# Fitting a minibinder to a thioesterase surface

How can a small protein cover a greasy surface while satisfying the charges scattered across it? That was the problem posed by this thioesterase superfamily protein from Chloroflexaceae, where hydrophobic side chains sat beside aspartates and arginines that are costly to strip of water.

Target sequence: MDDITLQNRPAKAAAEERMAEIILPHQTNGYGTMFGGDVMALMDKAAAIAALRFCRLPVVTASTERIDFRTPIGQGEIVEAFSRVIYVGRRSMVVRVHLFAEHPLIGDRRLCTTGYFSMVAINPDGGPSPTVPQLLLLDDEARAEHAIGAEIHAAIAARRNAGKR

Starting minibinder, 79 residues: SKLSEEEFFEETVKRLDERGVPSAMFRNSILAFFLVKKPGESREDALARYAKIIKDANADGLVPEEDLNAFLEIMEELV

Backbone model:
């Protein structure tokens, strides 16, 4: 991968990635609801899968945006995370993650939260900063999500100056 | 005796939480270290190289520098 991490990458469309798991007792508090940290960890993993498959480079999480934990998720529920790269910079990606939950015997599937993860690709060899593929926008949904990703990217850039001393 | 990859991951998360560093921001960074590490390379050499890589990835300072430094110090203790 040495040359491809240092050169222009062919543009590609992003796939919708899916993962699912059943929520176990150790992931819940004394009321049987999932800890926010475990919700975050699940969504971050989903974001990483989408970013890894899109760019085929190691990735790190730079920020998380707009995630709320107001919808409780119970022990024994099935959770599904759907993730897609919606915006790309040179080495950065914004990944959208939708998190759903449902009762395993009833269904009643519901959207629990939507979050955005800023992911940064790294060069595993320690050389120059890598480049990720440009994002092909093949339909109106992709274009709409890209606009949201652009807003996220711009907000991150504005916050950058506040984080430096 | 070196920690397994799973033990290394879990202990790093634990120590980040103990220092009040948001460990969720670093889970993928722990995993990326093991993706960067080459077969036959010592963990210590891999970490020295990885530290330069991840600092470059944070050139815009989105991850607070004190948090990134704490993360790297913890990894140095555990390799």
């Amino acid at each position: 991968m040495d040359d491809i991490t240092l050169q222009n990458r062919p543009a590609k469309a992003a796939a919708e990635e899916r993962m699912a798991e059943i929520i176990l007792p150790h992931q819940t508090n004394g009321y049987g609801t999932m800890f926010g940290g475990d919700v975050m960890a699940l969504m971050d993993k989903a974001a990483a899968i989408a970013a890894l498959r899109f760019c085929r480079l190691p990735v790190v999480t730079a920020s998380t945006e707009r995630i709320d934990f107001r919808t409780p998720i119970g022990q024994g529920e099935i959770v599904e995370a759907f993730s897609r790269v919606i915006y790309v910079g040179r080495r950065s990606m914004v990944v959208r993650v939708h998190l759903f939950a449902e009762h395993p015997l009833i269904g009643d599937r519901r959207l629990c939260t939507t979050g955005y993860f800023s992911m940064v690709a790294i060069n595993p060899d320690g050389g120059p900063s890598p480049t990720v593929p440009q994002l092909l926008l093949l339909d109106d949904e992709a274009r709409a999500e890209h606009a949201i990703g652009a807003e996220i990217h711009a907000a991150i850039a504005a916050r950058r100056n506040a984080g430096k001393r | 005796s070196k920690l397994s990859e799973e033990e290394f991951f879990e202990e790093t998360v634990k120590r980040l939480d103990e220092r009040g560093v948001p460990s969720a921001m670093f889970r993928n960074s722990i995993l990326a270290f093991f993706l960067v590490k080459k077969p036959g390379e010592s963990r210590e050499d891999a970490l020295a190289r990885y530290a330069k890589i991840i600092k470059d990835a944070n050139a815009d300072g989105l991850v607070p520098e004190e948090d990134l430094n704490a993360f790297l110090e913890i990894m140095e203790e555990l390799v």

Nothing was measured: structures were predicted, and every effect on binding was judged from a model's rating of the interface. Each round edited the best design so far, the incumbent.

## Round 1: p.Gly61Glu

The first edit placed glutamate in a binder loop, where Gly61 had no steady target contact. The variant scored below the starting design and was dropped. Glu61 only grazed the target's Arg160, perhaps too little return for losing glycine's flexibility.

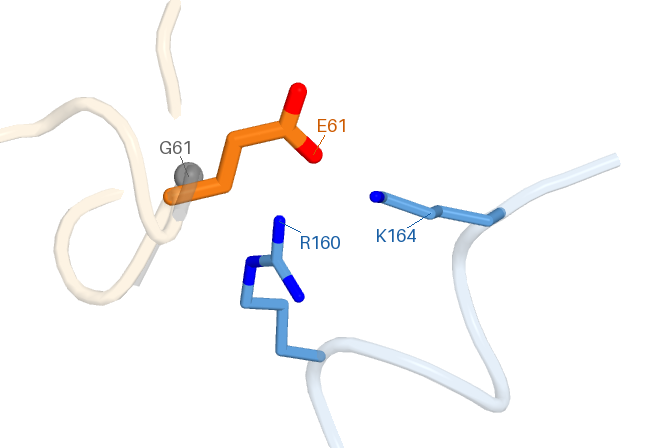
Edit p.Gly61Glu with target Arg160 and Lys164, showing the old side chain in gray, the new in orange and target residues in blue. Dashes in these pictures mark polar contacts in a single prediction; the text follows the consensus of the predictions, so the two can differ.

## Round 2: p.Ala59Glu

Ala59, on binder helix 3, lightly brushed the target's Arg91. With glutamate there, the design was expected to be a stronger binder and became the incumbent. Glu59 formed a salt bridge with Arg91, a charge pairing that probably explained the gain.

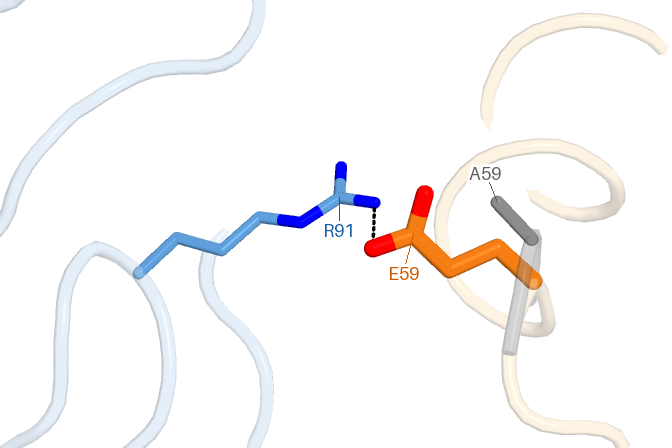
Edit p.Ala59Glu with target Arg91.

## Round 3: p.Ala24Ile, p.Leu35His, p.Val36Asn, p.Asp56Ile

On binder helix 2, Ala24 rested against target Met40 and Ala41, Leu35 against Pro58, and Val36 against Pro124. On helix 3, Asp56 held target Arg91 through a salt bridge and a backbone hydrogen bond.

Together, the edits scored far below the incumbent and were discarded. The binder could not be placed reliably. Making two hydrophobic contacts polar while removing a charge may have hurt, but no single edit could be blamed.

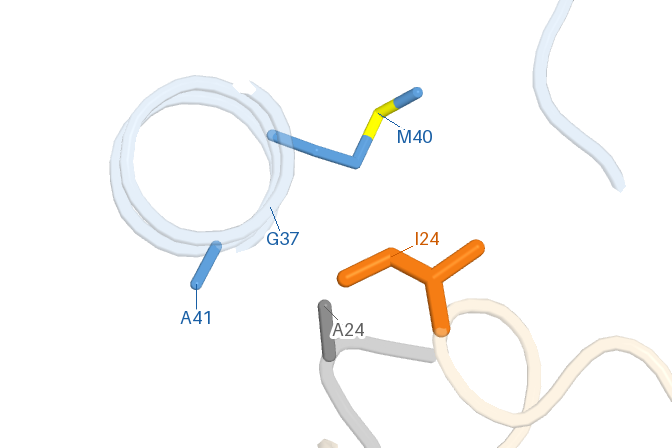
Edit p.Ala24Ile with target Gly37, Met40 and Ala41.

## Round 4: p.Lys38His

From a binder loop, Lys38 made a salt bridge with target Asp125. The histidine variant was expected to be a much weaker binder, so lysine stayed. Shorter and mostly uncharged, His38 scarcely reached Asp125 and presumably complemented that acidic loop poorly.

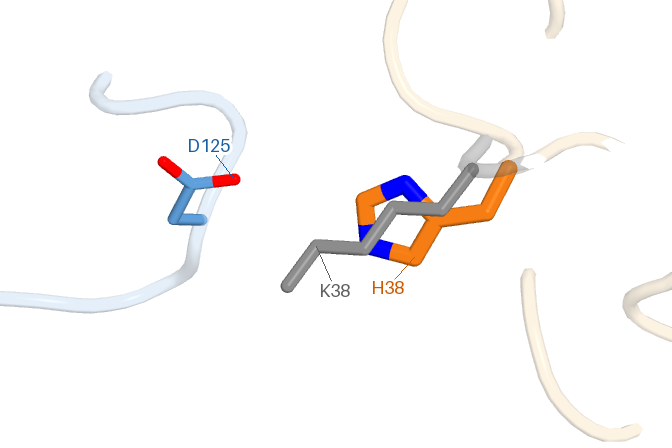
Edit p.Lys38His with target Asp125.

## Round 5: p.Asp60Tyr

Asp60, on binder helix 3, lay against target Arg160 and paired with its charge. Tyrosine scored far below aspartate and was rejected. The ring contacted target Arg91 and Arg160, but the salt bridge vanished, as did binder Asp56's bridge to Arg91. Packing apparently could not replace charge pairing.

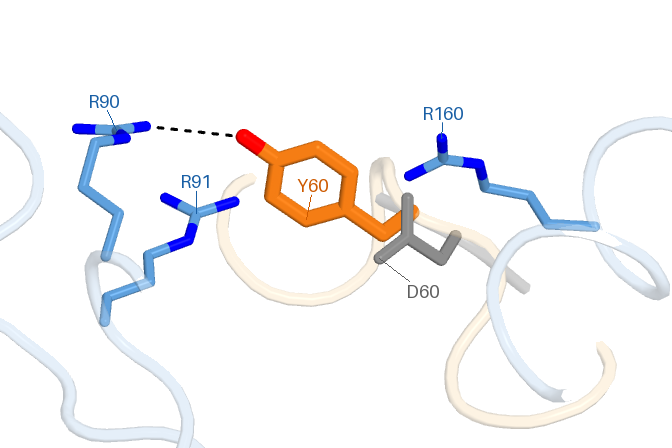
Edit p.Asp60Tyr with target Arg90, Arg91 and Arg160.

## Round 6: p.Asn28Gln, p.Ser29Phe, p.Leu35Met, p.Glu59Lys

Along binder helix 2, Asn28 hydrogen-bonded to target Asp44 and Thr61, Ser29 skimmed Val60, and Leu35 met Pro58. On helix 3, Glu59 paired with target Arg91. The combination scored above the incumbent, and all four edits were carried forward.

Gln28 kept the Asp44 bond and nestled against target Asp44, Ala48 and Val60. Phe29 covered Val60, and Met35 reached target Leu52 as well as Pro58. Lys59 had no lasting contact, and Arg91 exchanged binder Asp56 for Asp60 and the Ala57 backbone. Binder Leu62 gained target Val120, while Ala24 lost Ala41. Broader hydrophobic packing plausibly helped, though no edit was tested alone.

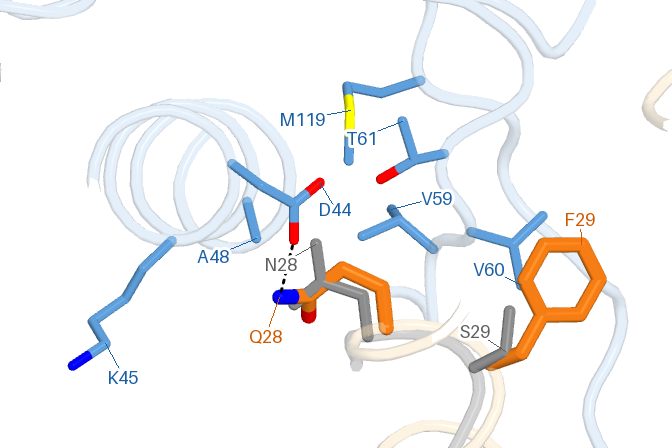
Edits p.Asn28Gln and p.Ser29Phe with target residues including Asp44, Ala48, Val60 and Thr61.

## Round 7: p.Gly61Leu

The binder's loop glycine now just touched target Arg160. Leucine was expected to make a weaker binder and was not kept. It settled against target Val60, Ala62 and Val120, but binder Leu62 traded Val120 for Arg160, and Ala57 lost its bond to target Arg91. As with glutamate, a side chain here may have disturbed the loop's shape.

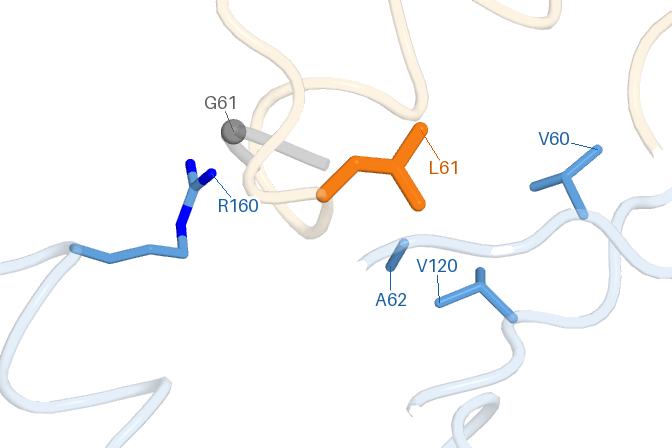
Edit p.Gly61Leu with target Val60, Ala62, Val120 and Arg160.

## Round 8: p.Lys14Arg

Lys14, on binder helix 1, had no regular partner on the target. The variant scored about level with the incumbent, which stayed. Arginine preserved the charge and likewise found no partner. Binder Lys38 lost its bridge to target Asp125, without evident cost.

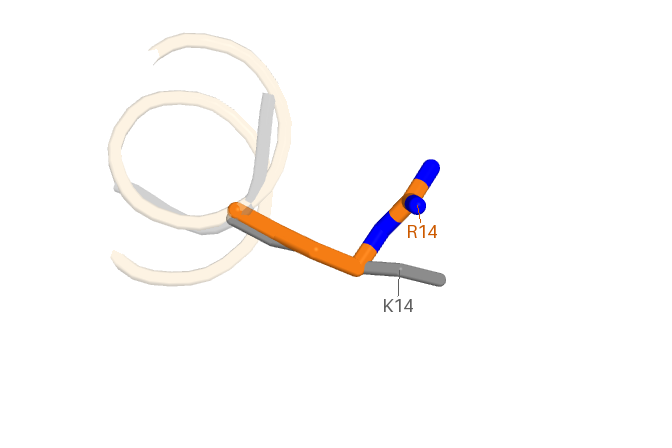
Edit p.Lys14Arg, with no target residue near enough to draw.

## Round 9: p.Arg27Phe

Arg27, on binder helix 2, leaned on target Ala41. The edit gave what was expected to be a weaker binder, and arginine remained. Phe27 also leaned on Ala41, so the contacts left the decline unexplained.

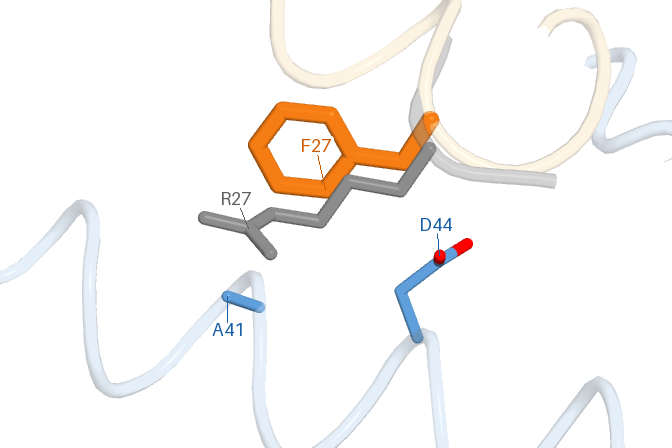
Edit p.Arg27Phe with target Ala41 and Asp44.

## Round 10: p.Ile53Glu

On binder helix 3, Ile53 sat against Ile122 and Gly126 of a target loop. Glutamate scored below the incumbent and was set aside.

Glu53 retained Ile122, formed a salt bridge with target Arg91 and hydrogen-bonded to the Asn123 backbone. Contacts shifted elsewhere too: binder Asp56 regained Arg91, while Ala57 lost it and Gln28 left target Val60. That rearrangement, or the cost of partly burying a charge, may have outweighed the new bonds.

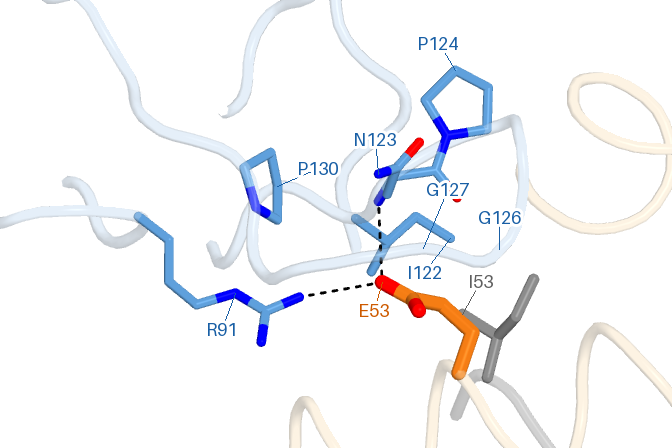
Edit p.Ile53Glu with target residues including Arg91, Ile122, Asn123 and Gly126.

## Round 11: p.Arg49Met

Arg49, also on binder helix 3, hydrogen-bonded to the backbone of target Pro124. A weaker binder was expected from this edit, so the incumbent stood. Met49 held no steady contact, and binder Ala57 again lost target Arg91. The likely problem was that methionine's side chain cannot donate a hydrogen bond.

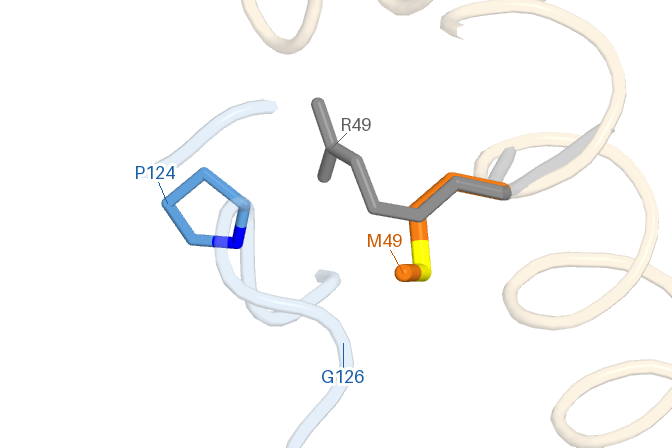
Edit p.Arg49Met with target Pro124 and Gly126.

## Round 12: p.Ala24Ile

By now Ala24, on binder helix 2, made only glancing contact with target Met40 and Asp44. Isoleucine scored above alanine, giving a new incumbent. Ile24 packed against both residues, probably filling space that a methyl group left open, although binder Lys38 lost its salt bridge. Round 3 had included this same edit: a losing combination need not condemn each member.

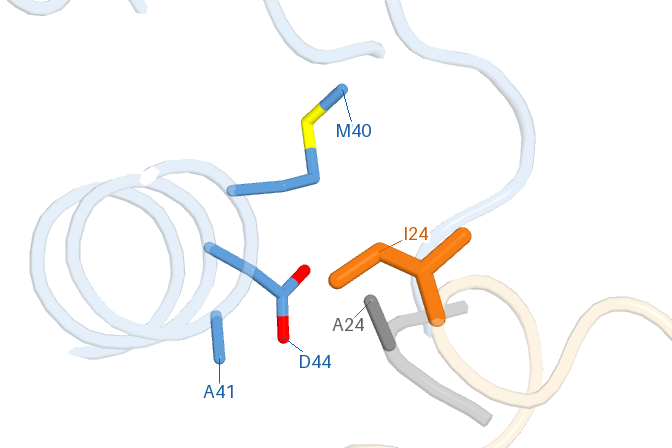
Edit p.Ala24Ile with target Met40, Ala41 and Asp44.

## Round 13: p.Lys38Leu

The binder's loop residue Lys38 now merely brushed target Asp125. The leucine variant scored below the incumbent and was dropped. Leu38 found no stable contact. Taken with histidine's result, this suggested that positive charge near Asp125 helped even without a persistent salt bridge.

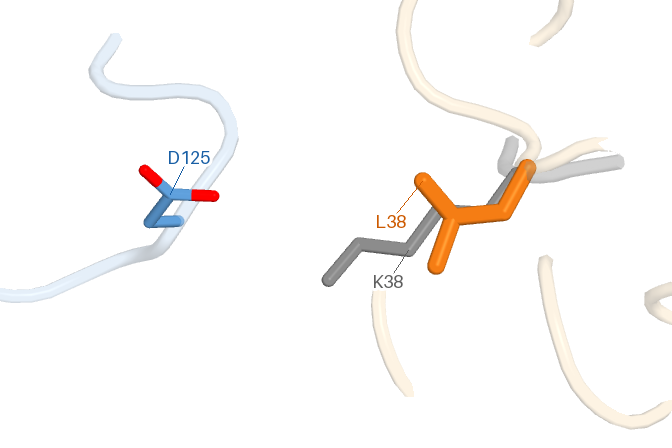
Edit p.Lys38Leu with target Asp125.

## Round 14: p.Ile24Val, p.Phe29Tyr, p.Ala57Gly, p.Val63Trp

On the binder's helices, Ile24 contacted target Met40 and Asp44, Phe29 covered Val60, and Ala57's backbone bonded to Arg91. Loop residue Val63 grazed target Thr61. The edited design was expected to be a far weaker binder and went no further.

Val24 met Met40 and Ala41, while Tyr29 and Gly57 preserved their predecessors' contacts. Trp63 spread over target Val60, Ala62 and Val120, and binder Leu62 lost Ala62. Crowding by tryptophan or helix loosening by glycine was plausible, but the effects could not be separated.

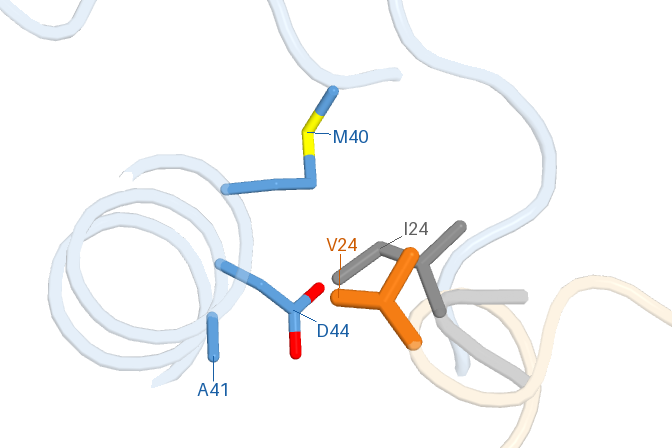
Edit p.Ile24Val with target Met40, Ala41 and Asp44.

## Round 15: p.Tyr50Asn

Tyr50, on binder helix 3, hardly reached target Ile122. Asparagine scored far below the incumbent and was rejected. No dependable binding arrangement emerged. So slight a contact could not explain this; perhaps the ring supported the binder's own fold.

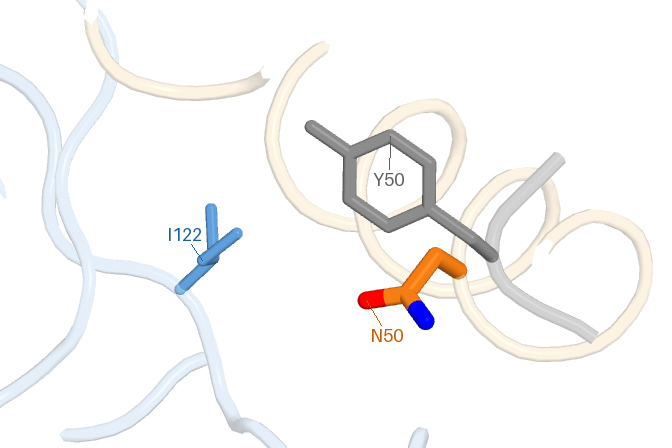
Edit p.Tyr50Asn with target Ile122.

## Round 16: p.Ile24Ala, p.Gln28Asn, p.Phe29Tyr, p.Leu62Ala

On binder helix 2, Ile24 touched target Met40 and Asp44, Gln28 engaged Asp44, Ala48 and Val60, and Phe29 shared Val60. Loop residue Leu62 covered target Ala62 and Val120. This set was expected to yield a much weaker binder, and the incumbent held.

Asn28 hydrogen-bonded to target Asp44 and Thr61, Tyr29 bonded to Thr61's backbone, and Ala24 met Met40 and Ala41. However, position 28 lost its packing, position 62 lost Val120, and binder Ala57 and Asp60 released target Arg91. Added hydrogen bonds seemingly could not offset these collective losses.

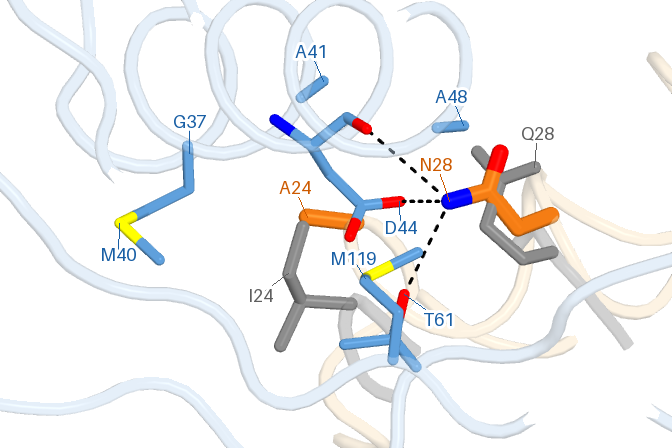
Edits p.Gln28Asn and p.Ile24Ala with target residues including Met40, Ala41, Asp44, Ala48 and Thr61.

## What the predictions favored

The best design came from round 12 and was expected to be a far stronger binder than the start. It carried p.Ala24Ile, p.Asn28Gln, p.Ser29Phe, p.Leu35Met and, by way of glutamate, p.Ala59Lys.

Final sequence: SKLSEEEFFEETVKRLDERGVPSIMFRQFILAFFMVKKPGESREDALARYAKIIKDANKDGLVPEEDLNAFLEIMEELV

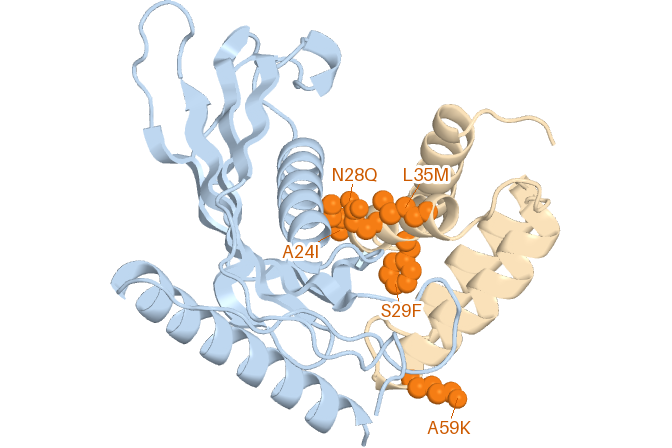
The final complex, with the target pale blue, the binder pale orange and side chains differing from the start as orange spheres.

The predictions favored a largely hydrophobic face on binder helix 2: Ile24 against target Met40, Met25 across Thr61 to Ser63, Phe29 on Val60, Met35 on Leu52 and Pro58, and Val36 on Pro124. Within that face, Gln28 offered an amide to target Asp44. Of these choices, only Ile24 was tested alone.

Beyond it, they favored hydrophobic binder residues at 53 and 62, and charged ones facing polar partners: Asp60 for target Arg91, Arg49 for the Pro124 backbone, and Lys38 near Asp125. They also favored keeping the binder's Arg27, Tyr50 and Gly61. The changes to avoid were removing those charges, putting an acid at 53, and enlarging the loop glycine, even when new contacts appeared.